# Side-chain swaps in an antibody Fv against a Ferrovum ExbD/TolR family protein

The target was an ExbD/TolR family protein from Ferrovum. All structures and outcomes were computed by structure prediction, not measured in an assay.

Target sequence: TGVASKMPKSSTTTALEPPKVLVNVDDEGDITVEGQKLTAEALTVRLKAQGDPDKVVVTIAGEKTTSLQSMMKVMDACRQAGIAQIGLAAHATEEAH

Starting Fv: VH: QVQLVQSGAEVKKPGSSVKVSCKASGGSISNYFISWVRQAPGQGLEWMGWILPLYGVTNYAQKFQGRVIITADESSNTAYMELNSLKSEDTAVYYCAKGDFDENATKFSESATYFDIWGQGTMVTVSS VL: DIVLTQTPLSLPVSLGDQASISCRSSQSLLDSDGDNYLHWYLQKPGQSPKLLIYKASNRFSGVPDRFSGSGSGTDFTLKISRVEAEDLGVYFCSQGGDQFSITFGAGTKLELK

Predicted structure:
């Protein structure tokens, strides 16, 4: 991307690390990325902009109490963006912190 | 009747990788969580992670994060577990096991936490 | 991670005995839905584990009624009312109370005296 020109190159000229995106989902189903609240549709757009979907790594971070339906909404958004590597993680803290 | 059939035993050298397959029959893996659990000789069971193939979503045990890759291929009805940078302490029997995915459940814990069908196991021996 | 402590680690029995195996969790496994996410498996020598009891007390299909599970919160028990030769092996409890991790107890070996 044009913004890809801002990606730092390694001092050893090794390949750049794959893009990693942390997607937070709270108990109310609100989606945030880097502190920005997104709709599921906006999330898909954001993820498509990351480059090759086979190289992008997404981590979906939820709470023990986050509903399955809220998590599935995010999973669907990632799949619509073609993301091949989607991981699930638990937060030690929840959105009320 | 659902069955999980795993690939055969492997002997590997330290530093190499292994990829074990788990083919389902009698049901579609898109309806399951597929977990990988290992057991070193004479030891207990150790959960490594699961995949939800319908979405391609994985969840890895912290101990294996960065070394394990779990994938699924819906067209072959097969899940895979790849373990990299093998060490002698990775010598174990590796099992795949399934639970049912219920998209109407309110949370993953209703589906992802117990395993009703297990594969036969794959012995992976890591030795110099 | 939630730690599961099984006792005893070895349980010698005679056939026909009643056997009782304990699993204690470092955190409550009782969920807001009223279910306890504690499960029991039997691994016979040379075989894969097999599910016996799910959610503390529910007997899996095909499991004989001499097996029963009980307990809630942090303390759970598996009982075998009359041990048969086919019951010998290692019993594991497992938990999924944290939807993001699964752990097993160390196992209890049920063996003949």
């Amino acid at each position: 991307t044009g913004v890809a020109s801002k990606m730092p190159k390694s001092s050893t000229t090794t390949a750049l690390e794959p893009p990693k995106v942390l997607v937070n989902v709270d108990d109310e189903g609100d989606i945030t990325v880097e502190g920005q609240k997104l709709t599921a549709e906006a999330l898909t757009v954001r993820l498509k902009a990351q480059g090759d979907p086979d190289k992008v790594v997404v981590t979906i971070a939820g709470e023990k109490t986050t509903s399955l339906q809220s998590m599935m909404k995010v999973m669907d958004a990632c799949r619509q963006a073609g993301i091949a590597q989607i991981g699930l993680a638990a937060h030690a803290t929840e959105e009320a912190h | 009747q659902v069955q999980l059939v795993q690939s055969g035993a492997e002997v590997k050298k330290p530093g190499s990788s292994v990829k074990v397959s788990c083919k389902a029959s009698g049901g579609s893996i898109s309806n399951y969580f597929i977990s990988w659990v290992r057991q070193a000789p004479g030891q207990g069971l150790e959960w490594m992670g699961w995949i939800l193939p319908l979405y391609g979503v994985t969840n890895y045990a912290q101990k294996f994060q960065g070394r394990v890759i779990i994938t699924a291929d819906e067209s072959s009805n097969t899940a895979y577990m790849e373990l990299n940078s093998l060490k002698s302490e990775d010598t174990a029997v590796y099992y795949c096991a399934k639970g049912d995915f219920d998209e109407n459940a309110t949370k993953f814990s209703e589906s992802a936490t117990y395993f009703d069908i297990w594969g036969q196991g794959t012995m992976v021996t890591v030795s110099s | 991670d939630i730690v599961l402590t099984q006792t005893p680690l070895s349980l010698p029995v005679s056939l026909g005995d009643q056997a009782s195996i304990s699993c204690r969790s470092s955190q409550s496994l009782l969920d807001s839905d009223g279910d306890n996410y504690l499960h029991w498996y039997l691994q016979k020598p040379g075989q894969s584990p097999k599910l016996l009891i799910y959610k503390a007390s529910n007997r899996f299909s095909g499991v004989p009624d001499r097996f029963s599970g009980s307990g809630s919160g942090t303390d759970f028990t598996l009982k075998i009312s009359r041990v048969e030769a086919e019951d010998l092996g290692v019993y594991f409890c497992s938990q999924g109370g944290d939807q993001f991790s699964i752990t097993f107890g160390a196992g209890t070996k049920l063996e003949l005296k």

Heavy- and light-chain residues are prefixed H: and L:, and target residues are unprefixed. Numbering is sequential along each chain.

The starting design covered a target helix and a nearby strand. CDR-H2 paired with the strand at Ile86 and Leu88 and reached helical Met72, Met75, Asp76 and Arg79. CDR-H3 lay against Leu68 and the helix's methionines, while CDR-L3 met the Lys64 loop and the strand. Each round modified the template, the best design so far.

## Round 1: proline in place of H:Thr58, aspartate in place of H:Glu103, methionine in place of H:Phe108

H:Thr58 formed backbone hydrogen bonds with Ile86 and Leu88, H:Glu103 contacted Met72, and H:Phe108 nestled among Leu68, Met71, Met75 and Leu88. The variant was predicted to bind worse. Its placement was uncertain, but proline lacks an amide hydrogen and may have disrupted strand pairing.

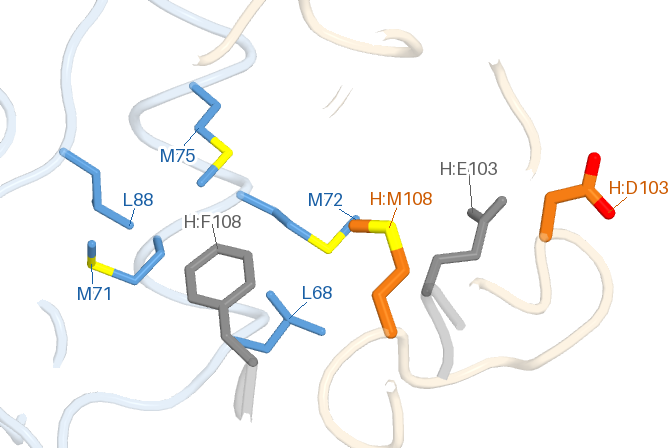
H:Met108 and H:Asp103 overlaid on the template pose near Leu68, Met72 and Met75, with old side chains gray, new ones orange and target residues blue. In every panel, a dashed line is a polar contact in that particular model; the text counts only contacts that most of the models share.

## Round 2: valine in place of H:Thr58, tyrosine in place of H:Asp102, phenylalanine in place of H:Ala105

H:Thr58 paired with the strand, while H:Asp102 and H:Ala105 grazed Leu68. With these swaps, the predicted verdict was severe impairment. No reliable pose emerged; two added rings may have crowded the helix.

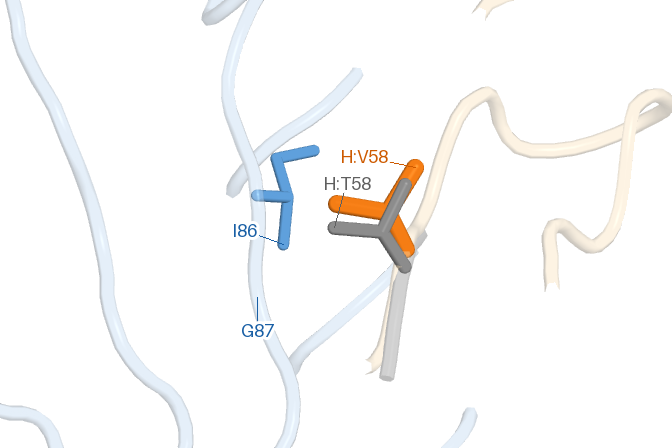
H:Val58 overlaid beside Ile86 and Gly87.

## Round 3: aspartate in place of H:Tyr55, isoleucine in place of H:Thr58, glutamine in place of L:Gly97

H:Tyr55 covered Met72, Met75, Asp76 and Arg79, H:Thr58 held the strand, and L:Gly97 brushed Lys64. Predicted affinity fell far below the template's. The pose was unresolved, but aspartate plausibly suited neither the methionines nor acidic Asp76.

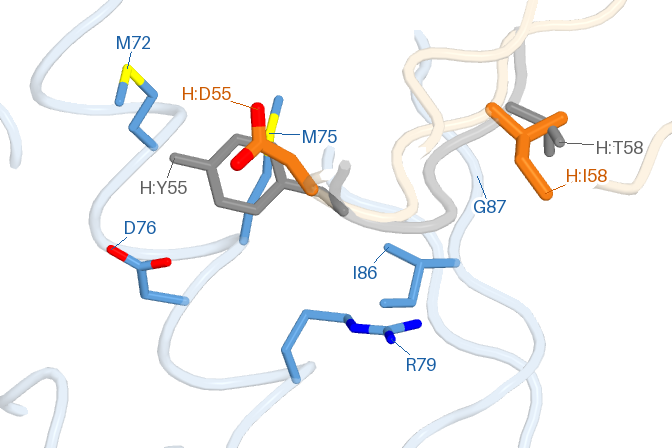
H:Asp55 and H:Ile58 overlaid near Met75, Asp76 and Ile86.

## Round 4: phenylalanine in place of H:Tyr55, tryptophan in place of H:Ala105, leucine in place of H:Phe108

Both original rings rested on Met75, and H:Ala105 skimmed Leu68 and Gln69. The combination was a large computed loss. No pose was dependable, although all three replacements were hydrophobic, suggesting that shape or the tyrosine hydroxyl also mattered.

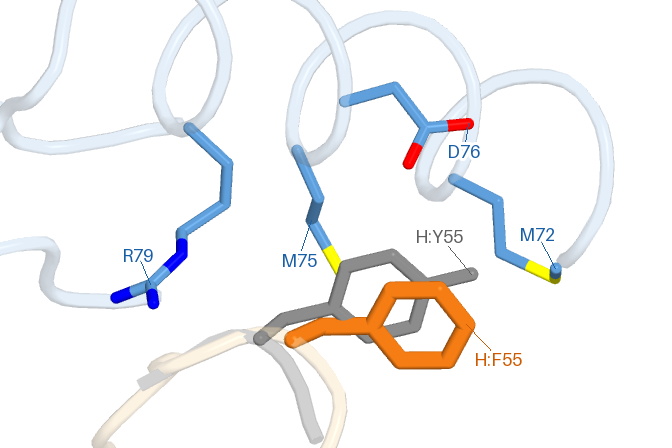
H:Phe55 overlaid against Met72, Met75, Asp76 and Arg79.

## Round 5: valine in place of H:Gly99, arginine in place of H:Lys107

H:Gly99 had no stable target contact, and H:Lys107 only brushed Leu68. Carrying both swaps, the binder was expected to bind worse. Its pose was uncertain, and the original contacts offered no explanation.

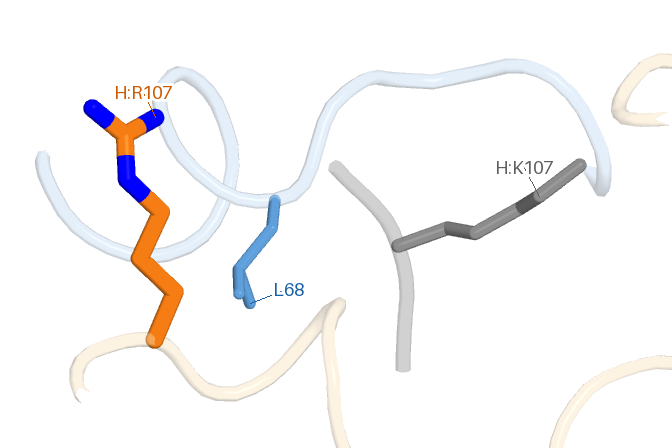
H:Arg107 overlaid near Leu68.

## Round 6: tryptophan in place of H:Leu54, aspartate in place of L:Gly97

H:Leu54 in CDR-H2 made no lasting contact, and L:Gly97 in CDR-L3 grazed Lys64. For predicted binding, the pair was beneficial and became the template.

H:Trp54 lay against Arg79 and hydrogen-bonded to it through the backbone. L:Asp97 formed a salt bridge with Lys64, and H:Asn59 gained contact with Leu88. Engaging the basic residues flanking the hydrophobic patch probably helped, though neither swap was tested alone.

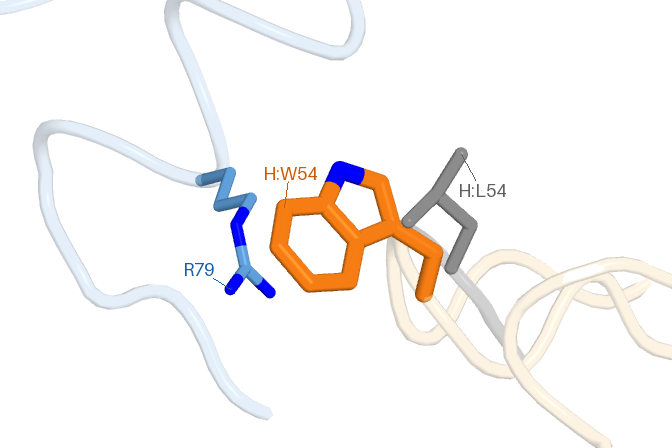
H:Trp54 beside Arg79.

## Round 7: histidine in place of H:Tyr55, glutamate in place of H:Asp102, leucine in place of H:Phe108

H:Tyr55 now contacted Met75 and Asp76, and H:Asp102 grazed Leu68. H:Phe108 occupied its hydrophobic patch and shared a backbone hydrogen bond with Thr66. This variant was modelled to bind much worse. It could not be placed reliably; shrinking both aromatic residues may have left Met75 poorly covered.

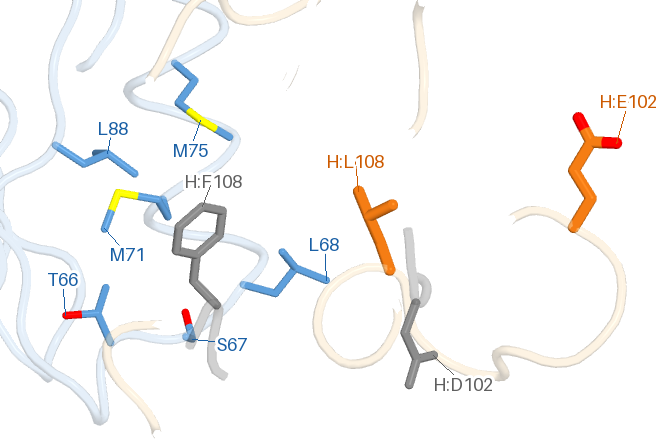
H:Leu108 and H:Glu102 overlaid near Leu68, Met71 and Met75.

## Round 8: asparagine in place of H:Tyr55, tryptophan in place of H:Phe108, asparagine in place of H:Ser109

The two rings contacted the helix, and H:Ser109 hydrogen-bonded to the Lys64 backbone. Introducing the swaps sharply impaired predicted binding. The pose was doubtful; asparagine offered Met75 little nonpolar surface, and tryptophan may have been too large.

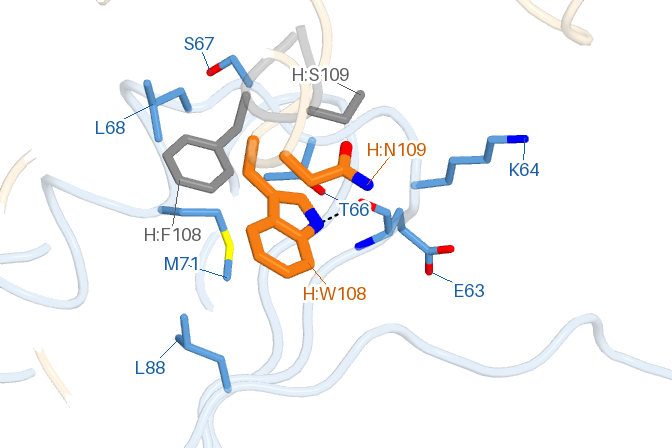
H:Trp108 and H:Asn109 with Lys64, Leu68, Met71 and Leu88.

## Round 9: isoleucine in place of H:Asn59, phenylalanine in place of H:Asp102, tryptophan in place of L:Asp97

H:Asn59 touched Leu88, H:Asp102 skimmed Leu68, and L:Asp97 paired with Lys64. Computed affinity stood far below the template's. No trustworthy pose resulted, and losing the salt bridge probably contributed.

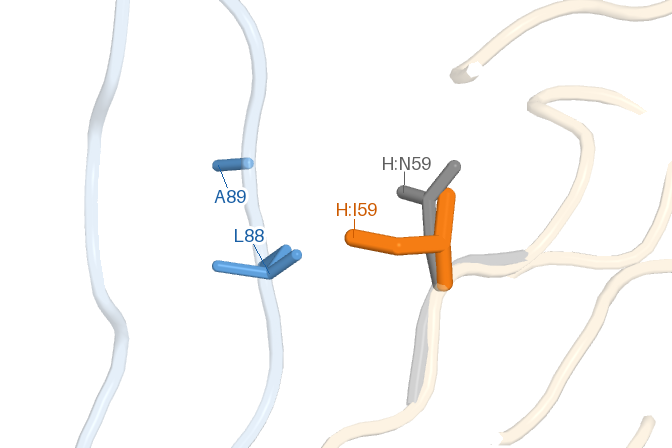
H:Ile59 overlaid beside Leu88 and Ala89.

## Round 10: alanine in place of H:Val57, tyrosine in place of L:Phe100

H:Val57 sat among Met75, Ile86 and Leu88, and L:Phe100 rested on Leu88 and Ala90. The pair amounted to a large predicted loss. Placement was unreliable, but alanine may have left a gap between helix and strand.

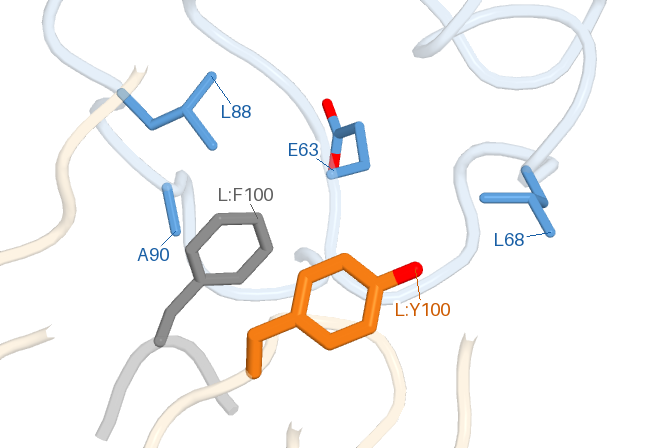
L:Tyr100 overlaid near Leu88 and Ala90.

## Round 11: aspartate in place of H:Ser109, aspartate in place of L:Phe100

H:Ser109 bonded to the Lys64 backbone, and L:Phe100 covered Leu88 and Ala90. With both aspartates, the binder was expected to bind far worse.

H:Asp109 still touched Lys64 but lost the hydrogen bond and formed no salt bridge. L:Asp100 left Leu88 and scarcely reached Ala90, consistent with a short, charged side chain suiting this nonpolar surface poorly.

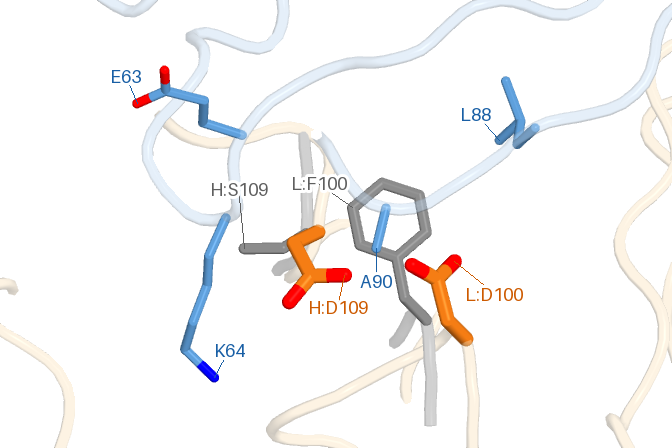
L:Asp100 and H:Asp109 with Lys64, Leu88 and Ala90.

## Round 12: leucine in place of H:Phe108, phenylalanine in place of H:Ser109, valine in place of L:Phe100

Both original phenylalanines contacted Leu88, and H:Ser109 held the Lys64 loop. For modelled binding, the set was strongly detrimental. The pose was unsettled; smaller side chains around Leu88 and the missing serine hydroxyl were plausible causes.

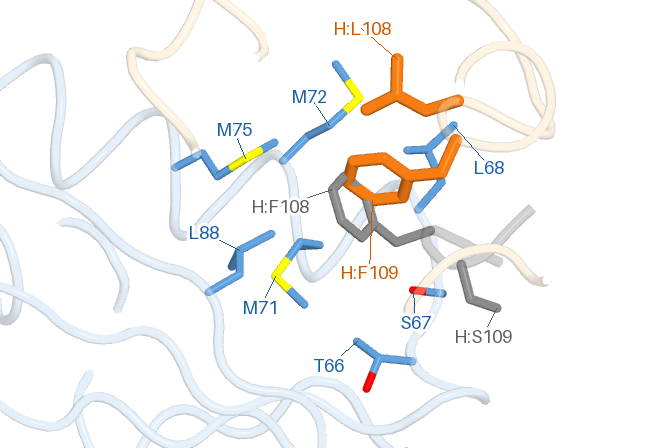
H:Leu108 and H:Phe109 overlaid near Thr66, Leu68, Met75 and Leu88.

## Round 13: lysine in place of H:Trp54, phenylalanine in place of H:Tyr55, phenylalanine in place of H:Val57

These CDR-H2 residues contacted Arg79, the Met75–Asp76 stretch and the helix–strand junction, respectively. The variant was predicted to bind much worse. No convincing pose emerged; lysine may have repelled Arg79, and a ring may have overfilled valine's site.

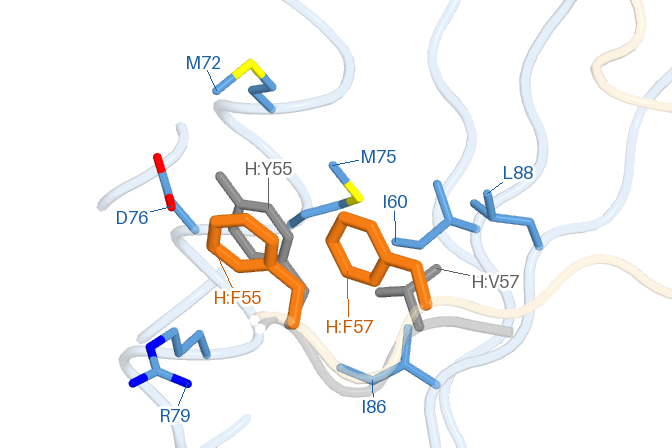
H:Phe57 and H:Phe55 overlaid near Met75, Asp76, Ile86 and Leu88.

## Round 14: glutamine in place of H:Tyr55, tryptophan in place of H:Val57, lysine in place of H:Asn59

H:Tyr55 and H:Val57 shared Met75, while H:Val57 and H:Asn59 shared Leu88. The computed verdict was severe impairment. The pose was again uncertain, with crowding by tryptophan and loss of the tyrosine ring both possible reasons.

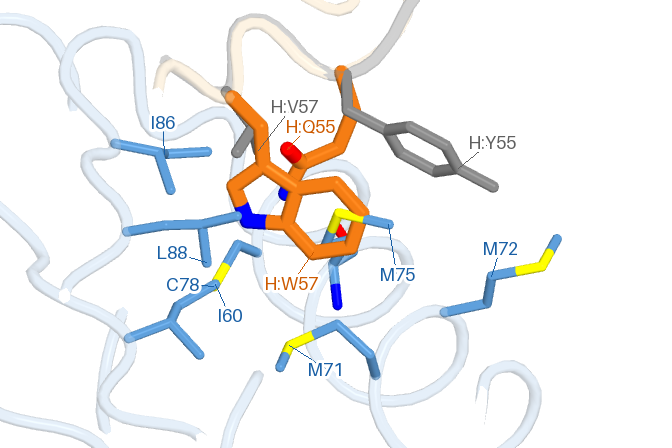
H:Trp57 and H:Gln55 overlaid near Met72, Met75, Ile86 and Leu88.

## Round 15: glutamine in place of H:Asn59, arginine in place of H:Lys107, tyrosine in place of L:Phe100

H:Asn59 contacted Leu88, H:Lys107 now leaned on Thr65, and L:Phe100 covered Leu88 and Ala90. Predicted affinity rose above the template's, and all three swaps were carried forward.

L:Tyr100 added Ala89 to its contacts, H:Arg107 stayed on Thr65, and H:Gln59 only skimmed Leu88 and Ala89. Broader aromatic coverage may have helped. The result also suggested that H:Val99 and H:Ala57 were the liabilities in rounds 5 and 10, although the templates differed.

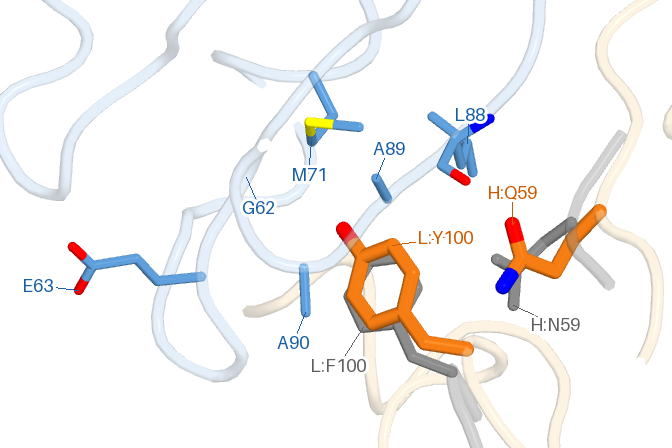
L:Tyr100 and H:Gln59 beside Leu88, Ala89 and Ala90.

## Round 16: alanine in place of H:Val57, asparagine in place of H:Gln59, leucine in place of L:Gln99

H:Val57 bridged Met75, Ile86 and Leu88, H:Gln59 grazed the strand, and L:Gln99 now lacked persistent contacts. Together the swaps were a predicted loss.

H:Ala57 retained only Leu88, H:Asn59 brushed that residue, and L:Leu99 made no stable contact. A new backbone hydrogen bond from H:Gly56 to Ile86 apparently did not offset the lost packing.

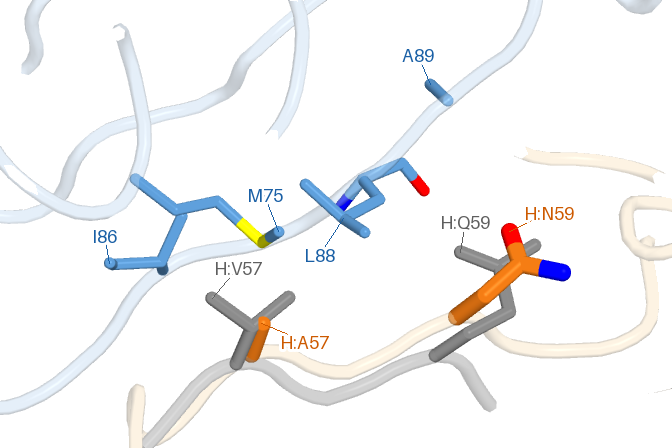
H:Ala57 and H:Asn59 with Met75, Ile86 and Leu88.

## Round 17: leucine in place of H:Tyr55, asparagine in place of H:Gln59, phenylalanine in place of H:Glu103

H:Tyr55 lay on Met75 and Asp76, while H:Gln59 skimmed the strand and H:Glu103 skimmed Leu68. Carrying these swaps, the binder was modelled to bind far worse. No pose was reliable; leucine may not have matched tyrosine's broad face and polar tip.

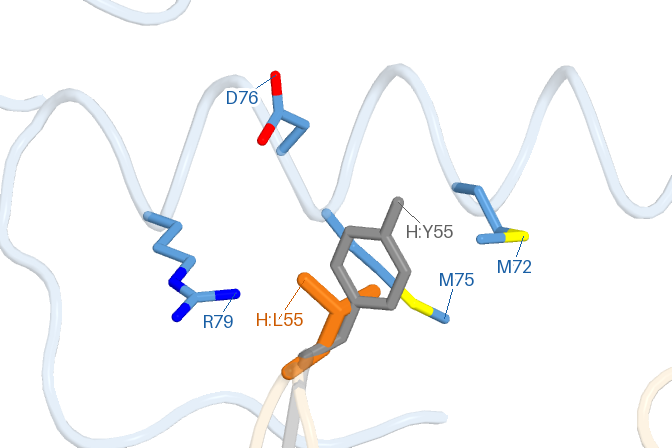
H:Leu55 overlaid against Met72, Met75, Asp76 and Arg79.

## Round 18: isoleucine in place of H:Trp54, leucine in place of H:Ala112, leucine in place of L:Gln99

H:Trp54 engaged Arg79, whereas H:Ala112 and L:Gln99 had no steady contacts. For predicted binding, the set was beneficial and was kept.

H:Ile54 preserved the backbone hydrogen bond without packing against Arg79, which gained a salt bridge to framework H:Glu74. Removing the bulky ring may have allowed that pairing. Neither leucine contacted the target consistently, so their contribution was unexplained.

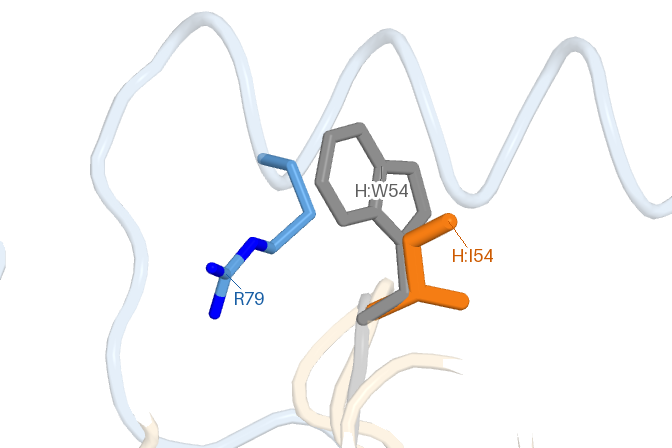
H:Ile54 beside Arg79.

## The final design and the target's preferences

The round 18 variant was the overall best, with a confidently modelled interface and far better predicted binding than the start. It carried H:Ile54, H:Gln59, H:Arg107, H:Leu112, L:Asp97, L:Leu99 and L:Tyr100.

Final Fv: VH: QVQLVQSGAEVKKPGSSVKVSCKASGGSISNYFISWVRQAPGQGLEWMGWILPIYGVTQYAQKFQGRVIITADESSNTAYMELNSLKSEDTAVYYCAKGDFDENATRFSESLTYFDIWGQGTMVTVSS VL: DIVLTQTPLSLPVSLGDQASISCRSSQSLLDSDGDNYLHWYLQKPGQSPKLLIYKASNRFSGVPDRFSGSGSGTDFTLKISRVEAEDLGVYFCSQGDDLYSITFGAGTKLELK

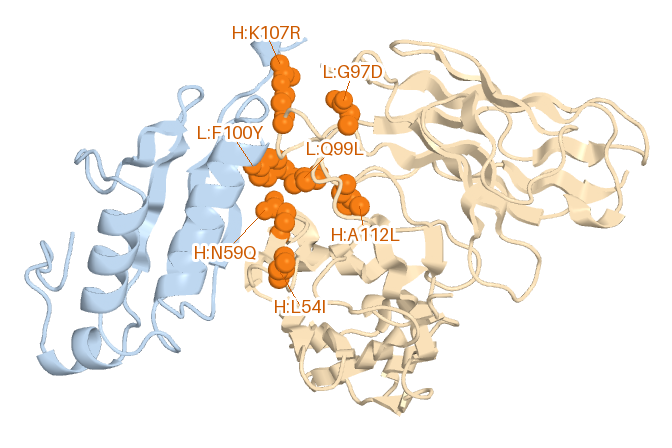
The final complex, with the target pale blue, the binder pale orange and changed side chains as orange spheres.

Because swaps always came in groups, single-position preferences remained inferences. The predictions favored a closely fitted hydrophobic center over Leu68, Met71, Met72, Met75 and Leu88. Aromatic H:Trp50, H:Tyr55, H:Phe101, H:Phe108 and L:Tyr100 supplied most of it, with compact H:Val57 between helix and strand.

Around that center, they favored backbone pairing through H:Thr58, H:Thr106 and H:Phe108, and a small hydroxyl side chain at H:Ser109. Acidic partners suited the basic edges: L:Asp97 for Lys64 and H:Glu74 for Arg79.

The predictions argued against shrinking or enlarging H:Val57, adding rings at H:Asp102 or H:Ala105, and replacing the L:Tyr100 position's ring with a small or charged side chain. Every variant that replaced H:Tyr55, H:Thr58, H:Phe108 or H:Ser109 was predicted to bind worse, even when the replacement was chemically similar.